Side-chain swaps in a minibinder against an Alicyclobacillus antibiotic biosynthesis monooxygenase family protein

The target, possibly a single domain of the full protein: MKAVYARVIKVVLGAETGWEAQRIVDVLASVQRKFAGFINVKLLADYENGDYVSISFWETKENAMAAYQSIRNQLKQMIGDSFQWEPSVEYFEVYTPKEISLDSNET

The starting binder, 70 residues long: NSEDEARRILAIIISIFRLVRAAVRNGGKKEIEDAIEYLKKLREENKEDEDIVDLAQYLIGFLEKKLESQ

Computed backbone of the complex, before any changes:
């Protein structure tokens, strides 16, 4: 079985950009559901400084990369000239911690 | 086709972000009012598209609050 992958996008928009960041992620969640392998997305935010991390989860790395390549130019247009440096894009294999039963003794 | 539909919707949404960003950053009262009117028109023209409608509704409210604080 292949592992789930995360695509991590980091961007700096600066102060008072929470309305943009939240709306962009809302749109990206809806759009990316139309691509193969999309699972979900979360926005991590430091609203005071305007530092954001979007983490999306995909069934395969290839799915995550293909979706990004399809929309990357439009994503940059959506962000516009607000970002203070080029967004970084990274991919990570996801490990899910095992559940350990500390109180199971019946069985 | 669903990927093509997503990109088509994105094009409309990009224009929305550009308009609202310009109104918020460099606009006076008139520019904000014009942006609200455009968003209302866009919402009506695209009322079958949940992504566009939801975004327009949010941004209209957001811009109306900006007007109140000016």
């Amino acid at each position: 079985m292949k592992a789930v992958y995360a695509r991590v996008i980091k961007v700096v928009l600066g102060a008072e950009t929470g309305w943009e960041a939240q709306r962009i992620v809302d749109v990206l969640a809806s759009v990316q559901r139309k691509f193969a392998g999309f699972i979900n997305v979360k926005l991590l935010a430091d609203y005071e400084n305007g530092d954001y991390v979007s983490i999306s989860f995909w069934e395969t790395k290839e799915n995550a990369m293909a979706a990004y390549q399809s929309i990357r130019n439009q994503l940059k247009q959506m962000i516009g000239d607000s970002f203070q440096w080029e967004p970084s894009v990274e991919y990570f294999e996801v490990y899910t911690p095992k559940e350990i039963s500390l109180d199971s003794n019946e069985t | 086709n669903s990927e093509d539909e997503a990109r088509r919707i994105l094009a409309i949404i990009i224009s929305i972000f550009r308009l609202v960003r310009a109104a918020v950053r460099n606009g006076g009262k008139k520019e904000i009012e014009d942006a609200i009117e455009y968003l209302k028109k866009l919402r009506e023209e695209n009322k079958e598209d949940e992504d566009i409608v939801d975004l327009a509704q949010y941004l209209i409210g957001f811009l109306e609050k900006k007007l109140e604080s000016q």

The site was mostly helical. The target's I24, V27, V31, I71 and M78 formed a hydrophobic middle, with W19, E20 and R23 toward one end and K34, F35 and S70 toward the other. The binder laid helix 1 along this surface through L10, I13, I14 and F17, while its helix 3 met the target's W19, R23 and S30.

All structures and outcomes here were computed rather than measured, and real binding may differ. Each round started from the best design so far, called the parent sequence, and was compared with it.

Round 1 was L10F, and the predicted outcome was a large loss of affinity. In helix 1, leucine had nestled among the target's V31, I71, Q74 and M78. Phenylalanine kept only Q74 and M78, and nearby the binder's R7 lost its hydrogen bonds and its E3 left target F35. The ring was probably too bulky to sit where leucine had.

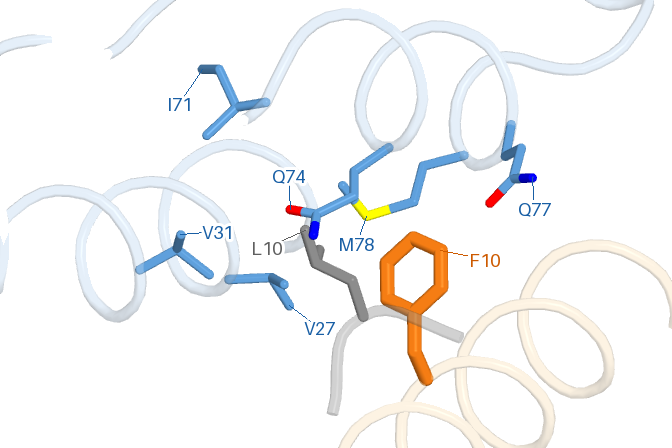
L10F near target V31, I71, Q74 and M78, with the old side chain in gray, the new one in orange and target residues in blue. Throughout, dashed lines are the polar contacts of just the one model drawn; only those that persist from model to model count as bonds in the text.

With I14L in round 2, modelled binding got much worse. Isoleucine, one turn further along helix 1, had rested against the target's Q74, Q77 and M78, and leucine lost Q74. Since the two side chains are the same size, the position of the branch seems to have mattered.

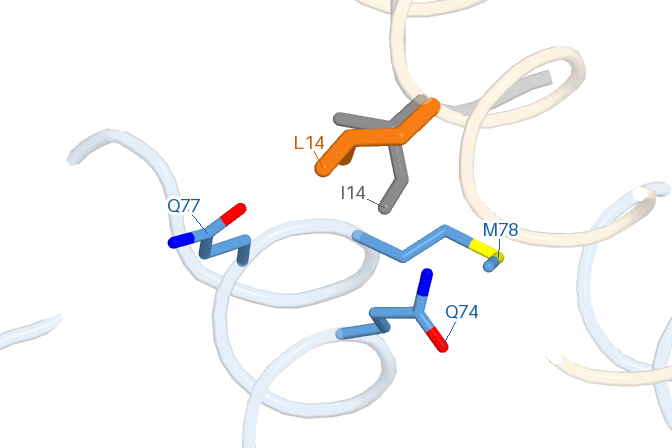
I14L beside target Q74, Q77 and M78.

Round 3 combined R21N, R25N, Y58S and F62L, a variant expected to bind far more weakly than the parent sequence. Both helix 1 arginines had formed salt bridges with target E20, while in helix 3, Y58 had met target R23 and F62 target W19. The variant could not be placed reliably on the target. Shorter side chains and lost charge plausibly loosened this whole end, though no single swap could be blamed.

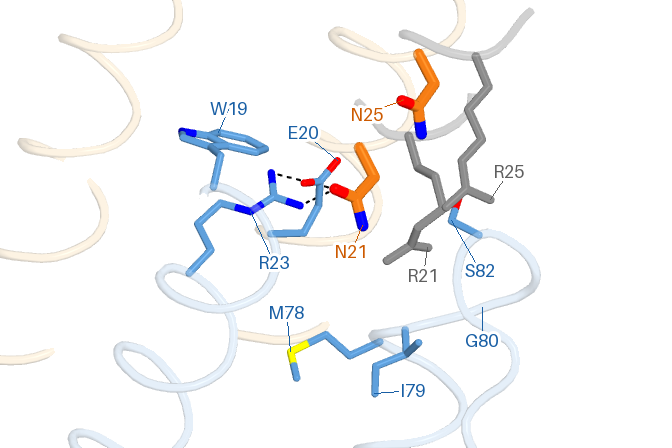
R21N and R25N near target E20, M78, I79 and S82.

In round 4, F17Y, R18D, Y58N and L59E together were predicted to be highly detrimental. The binder's F17 had lain against target R23, I24 and M78, its Y58 against R23 and its L59 against W19, while its R18 only grazed Q77. No dependable binding mode emerged. Adding polar or charged groups where nonpolar surfaces had met was one likely cost.

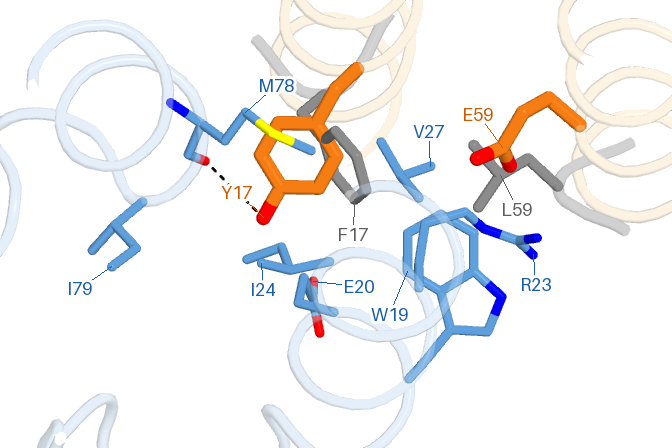
F17Y and L59E with target W19, R23, I24 and M78.

For round 5, with R7E, F17W, V20P and L59A, the prediction was a steep drop in affinity. The binder's R7 had hydrogen-bonded to target S70, F17 had occupied the hydrophobic middle, and V20 and L59 had flanked target W19. The new contacts were too uncertain to read. Proline may have disturbed helix 1, but the charge reversal, larger ring and shortened side chain could all have contributed.

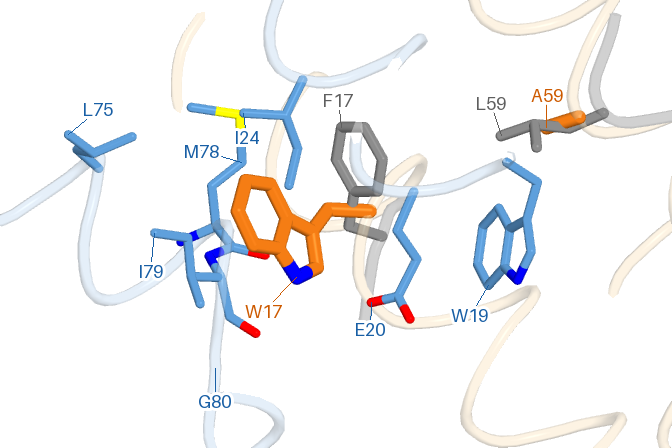
F17W and L59A, overlaid on the parent's pose, near target W19, E20, I24 and M78.

When it came to L10Y, F17A, R18L and L55D in round 6, computed binding fell sharply. The binder's L10 and F17 had shared target M78, its L55 had leaned on target R23, and R18 had been peripheral. The variant found no convincing position. Crowding position 10 while emptying position 17 could have spoiled the central fit, although these effects were not separated.

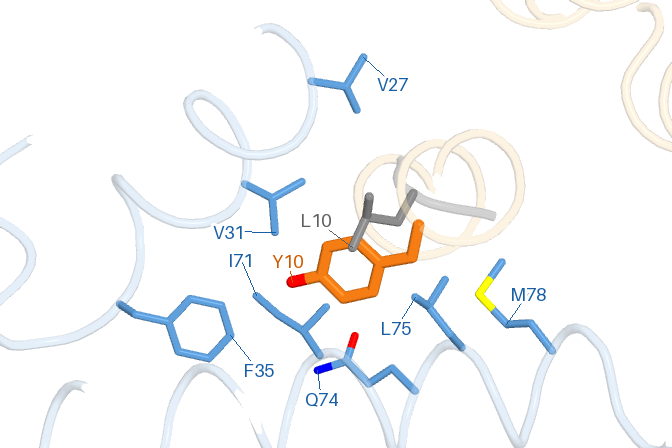
L10Y among target V31, F35, I71, Q74 and M78.

Round 7 tried F17Y alone, and one would expect it to bind much less tightly than the parent sequence. Phenylalanine had fitted against the target's R23, I24 and M78, whereas the tyrosine variant had no trustworthy placement. The only addition was a hydroxyl, which suggested that this spot lacked either the room or a hydrogen-bond partner for it.

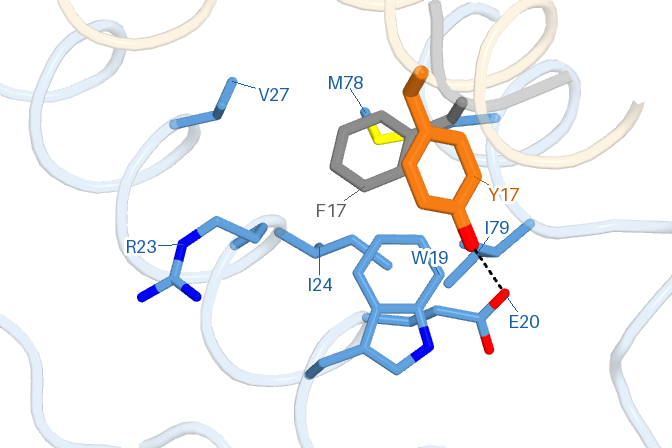
F17Y beside target R23, I24 and M78.

As far as predicted binding went, I14M in round 8 was very harmful. Isoleucine's fit against target Q74, Q77 and M78 gave way to a poorly defined complex. Taken with I14L, this implied that hydrophobicity was not enough at position 14, and that the compact, beta-branched isoleucine suited the surface better.

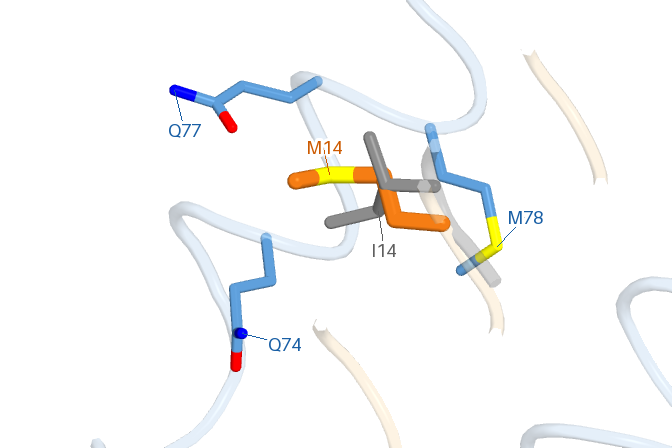
I14M next to target Q74, Q77 and M78.

Round 9 was S2K, with essentially no change in predicted affinity. At the start of helix 1, serine and lysine alike only brushed target K34, so there was presumably little to gain or lose. The swap was not kept.

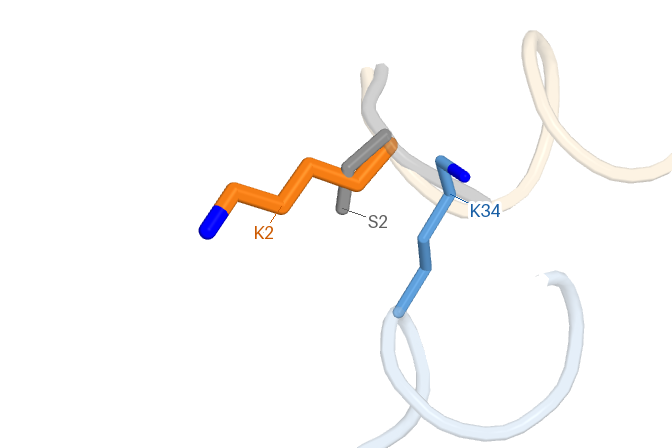
S2K near target K34.

With R7Y, F17M, R25L and L55Y in round 10, modelled binding got worse. The binder sat differently, with Y7 against the target's V31, I71, Q74, L75 and M78, and M17 against the target's L13, E20 and I24. Binder position 55 moved from target R23 to W19 and E20, hydrogen-bonding to the latter, while L25 made no lasting contact. The new packing apparently did not repay the loss of the arginines' polar interactions and the original fit.

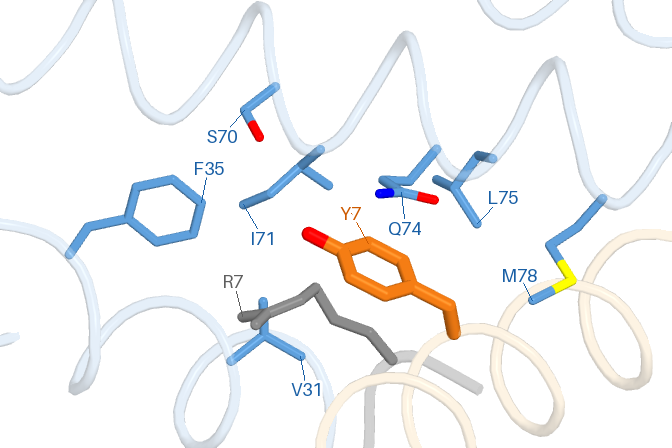
R7Y, with the old binder overlaid on the new pose, near target V31, S70, I71, Q74 and M78.

The round 11 variant, carrying A11K, D51V, L55R and F62G, was expected to hold the target far more weakly. The binder's A11 had hardly reached target Q74, but in helix 3, D51 had hydrogen-bonded to target S30, L55 had touched R23 and F62 had touched W19. No reliable complex was obtained. Possible causes included an arginine placed beside target R23 and a helix-weakening glycine in place of a ring.

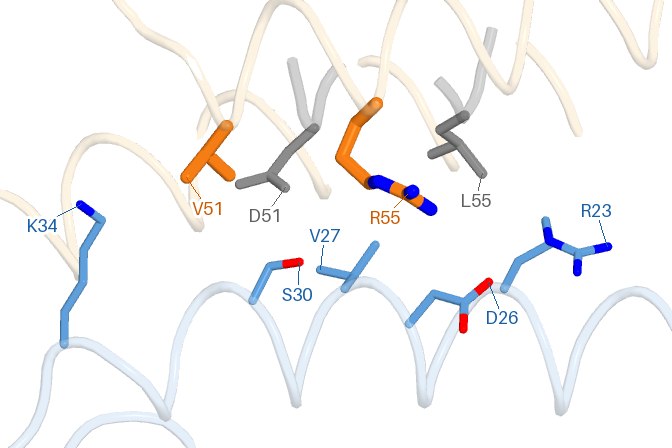
L55R and D51V near target R23, D26, V27 and S30.

R21Y, in round 12, was computed to be strongly detrimental. From helix 1, arginine had paired with target E20 and donated hydrogen bonds to the backbone of target M78 and I79. With tyrosine, the binder's position became uncertain. A neutral ring probably could not replace a long, positive side chain that reached both an acid and the carbonyls at a helix end.

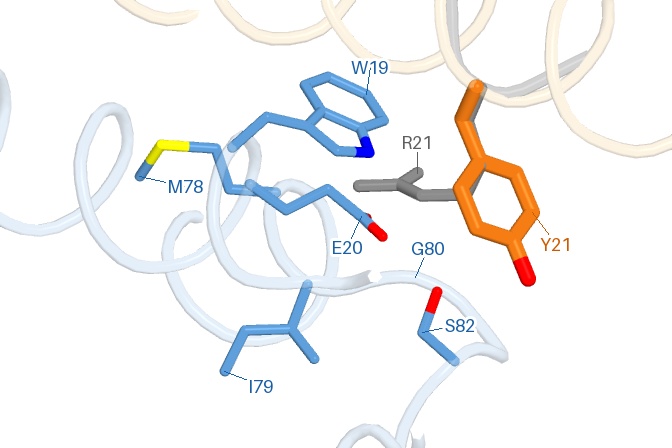
R21Y, overlaid on the parent's pose, with target E20, M78 and I79.

Round 13 was Y58W, and the predicted outcome was a gain of affinity. In helix 3, tyrosine had lain against target R23 and hydrogen-bonded to it. Tryptophan gave up that bond but spanned both R23 and W19 of the target, so the broader ring surface seems to have been worth more. Y58W entered the parent sequence.

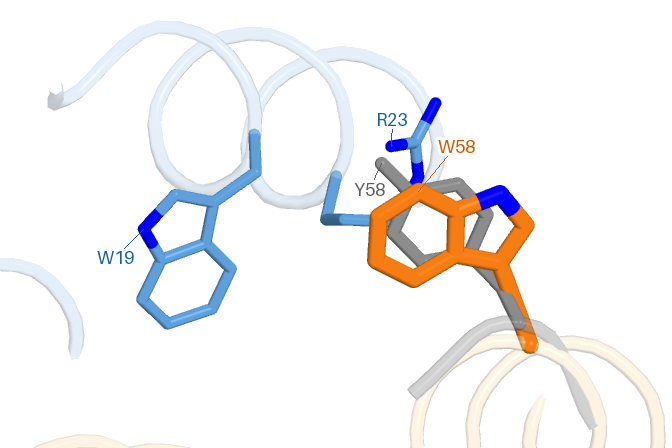
Y58W beside target W19 and R23.

When R7H was added in round 14, modelled binding got better. Histidine kept arginine's interactions with target S70 and Q74 and added a hydrogen bond to the S70 backbone. The binder's E3 also gained a hydrogen bond to target S70, and its E5 took over from A6 against target K34. The compact ring may have let this end of helix 1 settle more favorably. R7H was carried forward.

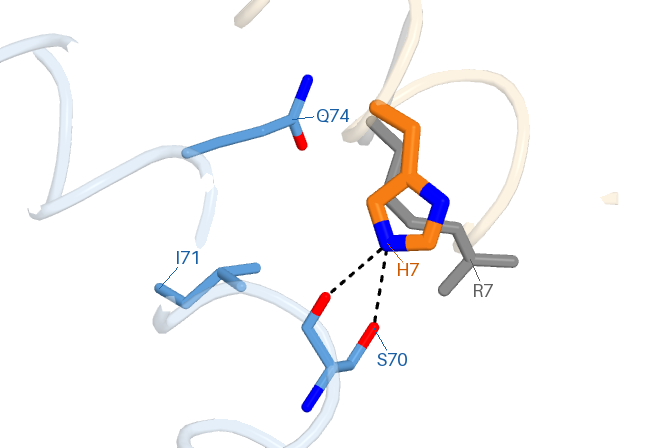
R7H with target S70, I71 and Q74.

Round 15 brought A11G, F17Y, R18L and R21E, which one would expect to bind much more weakly than the updated parent sequence. Binder positions 11 and 18 had made only glancing contact, and the variant's placement was unreliable. F17Y had already fared badly alone, and R21E put an acid where arginine had paired with target E20, so either might have been enough.

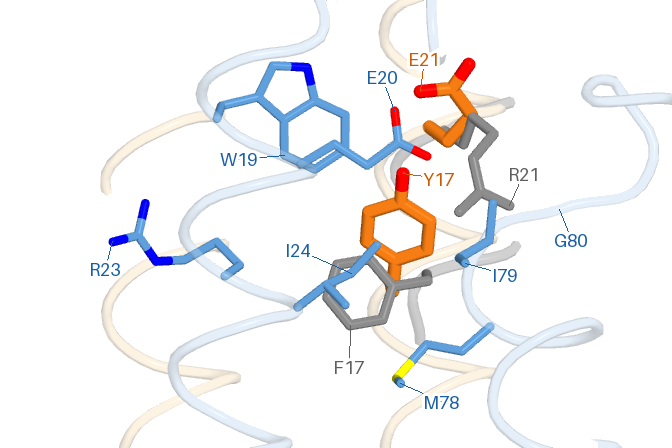
F17Y and R21E, overlaid on the parent's pose, near target E20, R23, I24 and M78.

S2K returned in round 16 and was about neutral for predicted binding. In this parent sequence, serine hydrogen-bonded to the backbone of target K34, while lysine merely skimmed that residue. The bond, at a probably exposed helix end, appeared to be worth little. Serine stayed.

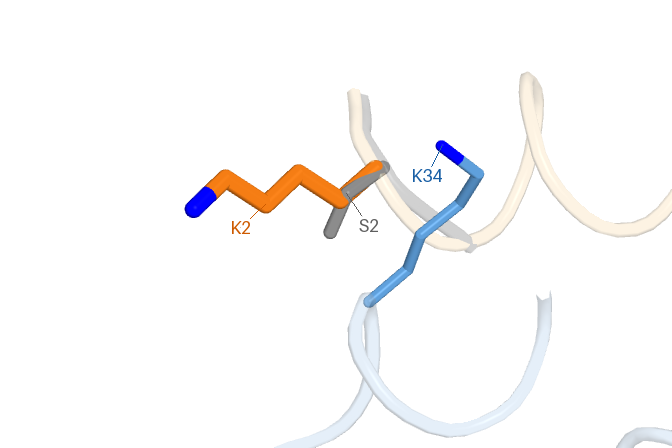
S2K beside target K34.

For L55I in round 17, the prediction was a loss of affinity. Leucine in helix 3 had rested on target R23, and isoleucine met V27 instead. The binder's D51 gained packing against target S30, and its S2 traded a hydrogen bond to target K34 for simple contact. Losing R23, or putting a beta-branched residue in this helix, may explain the result. Leucine was retained.

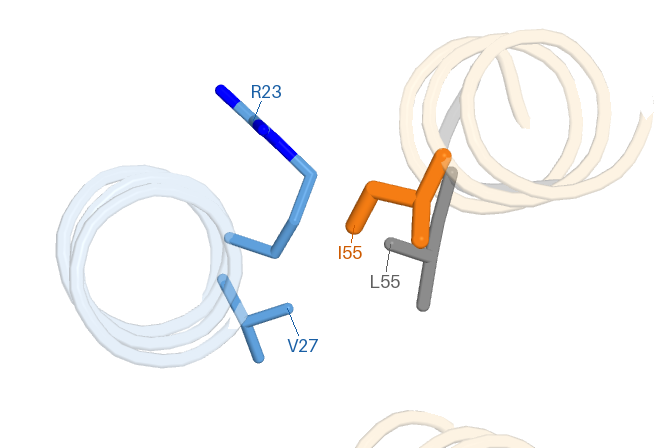
L55I with target R23 and V27.

With A11D, I13S, E50K and L59F in round 18, computed binding improved. In helix 1, D11 hydrogen-bonded to target Q74, which alanine had scarcely reached, and S13 kept isoleucine's contact with target V27. In helix 3, F59 touched both W19 and R23 of the target, where leucine had met only W19, and position 50 had no stable contact before or after. The binder's A6, I9 and D51 also gained packing against target K34, V31 and S30, respectively. The new hydrogen bond and larger ring were plausible contributors, but no swap was tested alone. All four were kept.

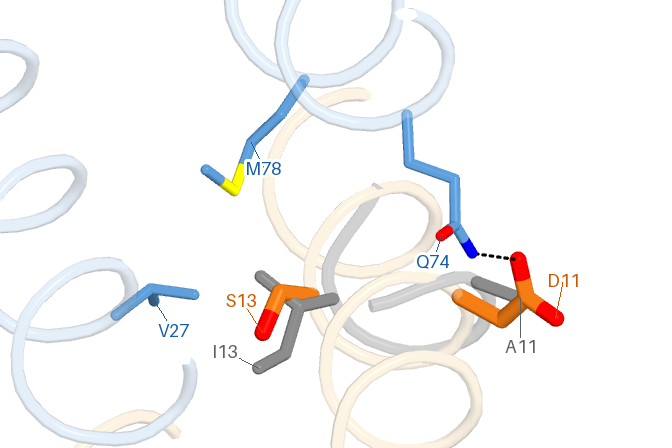
I13S and A11D near target V27, Q74 and M78.

That design was the best overall, with far better predicted binding than the start. It carried R7H, A11D, I13S, E50K, Y58W and L59F.

Its sequence: NSEDEAHRILDISISIFRLVRAAVRNGGKKEIEDAIEYLKKLREENKEDKDIVDLAQWFIGFLEKKLESQ

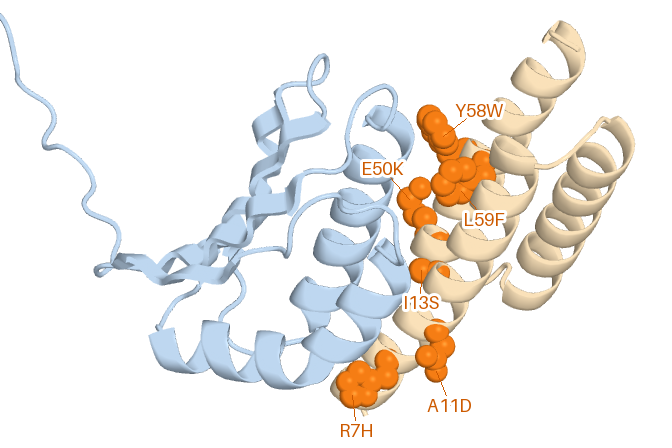
The whole final complex, with the target in pale blue, the binder in pale orange and side chains that differ from the start as orange spheres.

Taken together, the predictions favored a closely fitted hydrophobic stripe on binder helix 1, with L10, I14 and F17 gathered around target M78. Polar groups held either end. H7 hydrogen-bonded to target S70, while R21 and R25 paired with target E20, and R21 also reached the backbone of target M78 and I79. On binder helix 3, they favored broad aromatic surfaces against target W19 and R23, most clearly W58, accompanied by F59, F62 and a leucine at 55, with D51 meeting target S30 and R33. Support for the binder's D11 and F59 came only as part of a group, and serine or lysine served about equally at position 2.

The predictions argued against even modest changes to the central stripe: a ring at 10, leucine or methionine at 14, or a hydroxyl on F17. They also disfavored tyrosine in place of R21, isoleucine at 55, and combinations that put small or charged side chains on the helix 3 face covering target W19 and R23.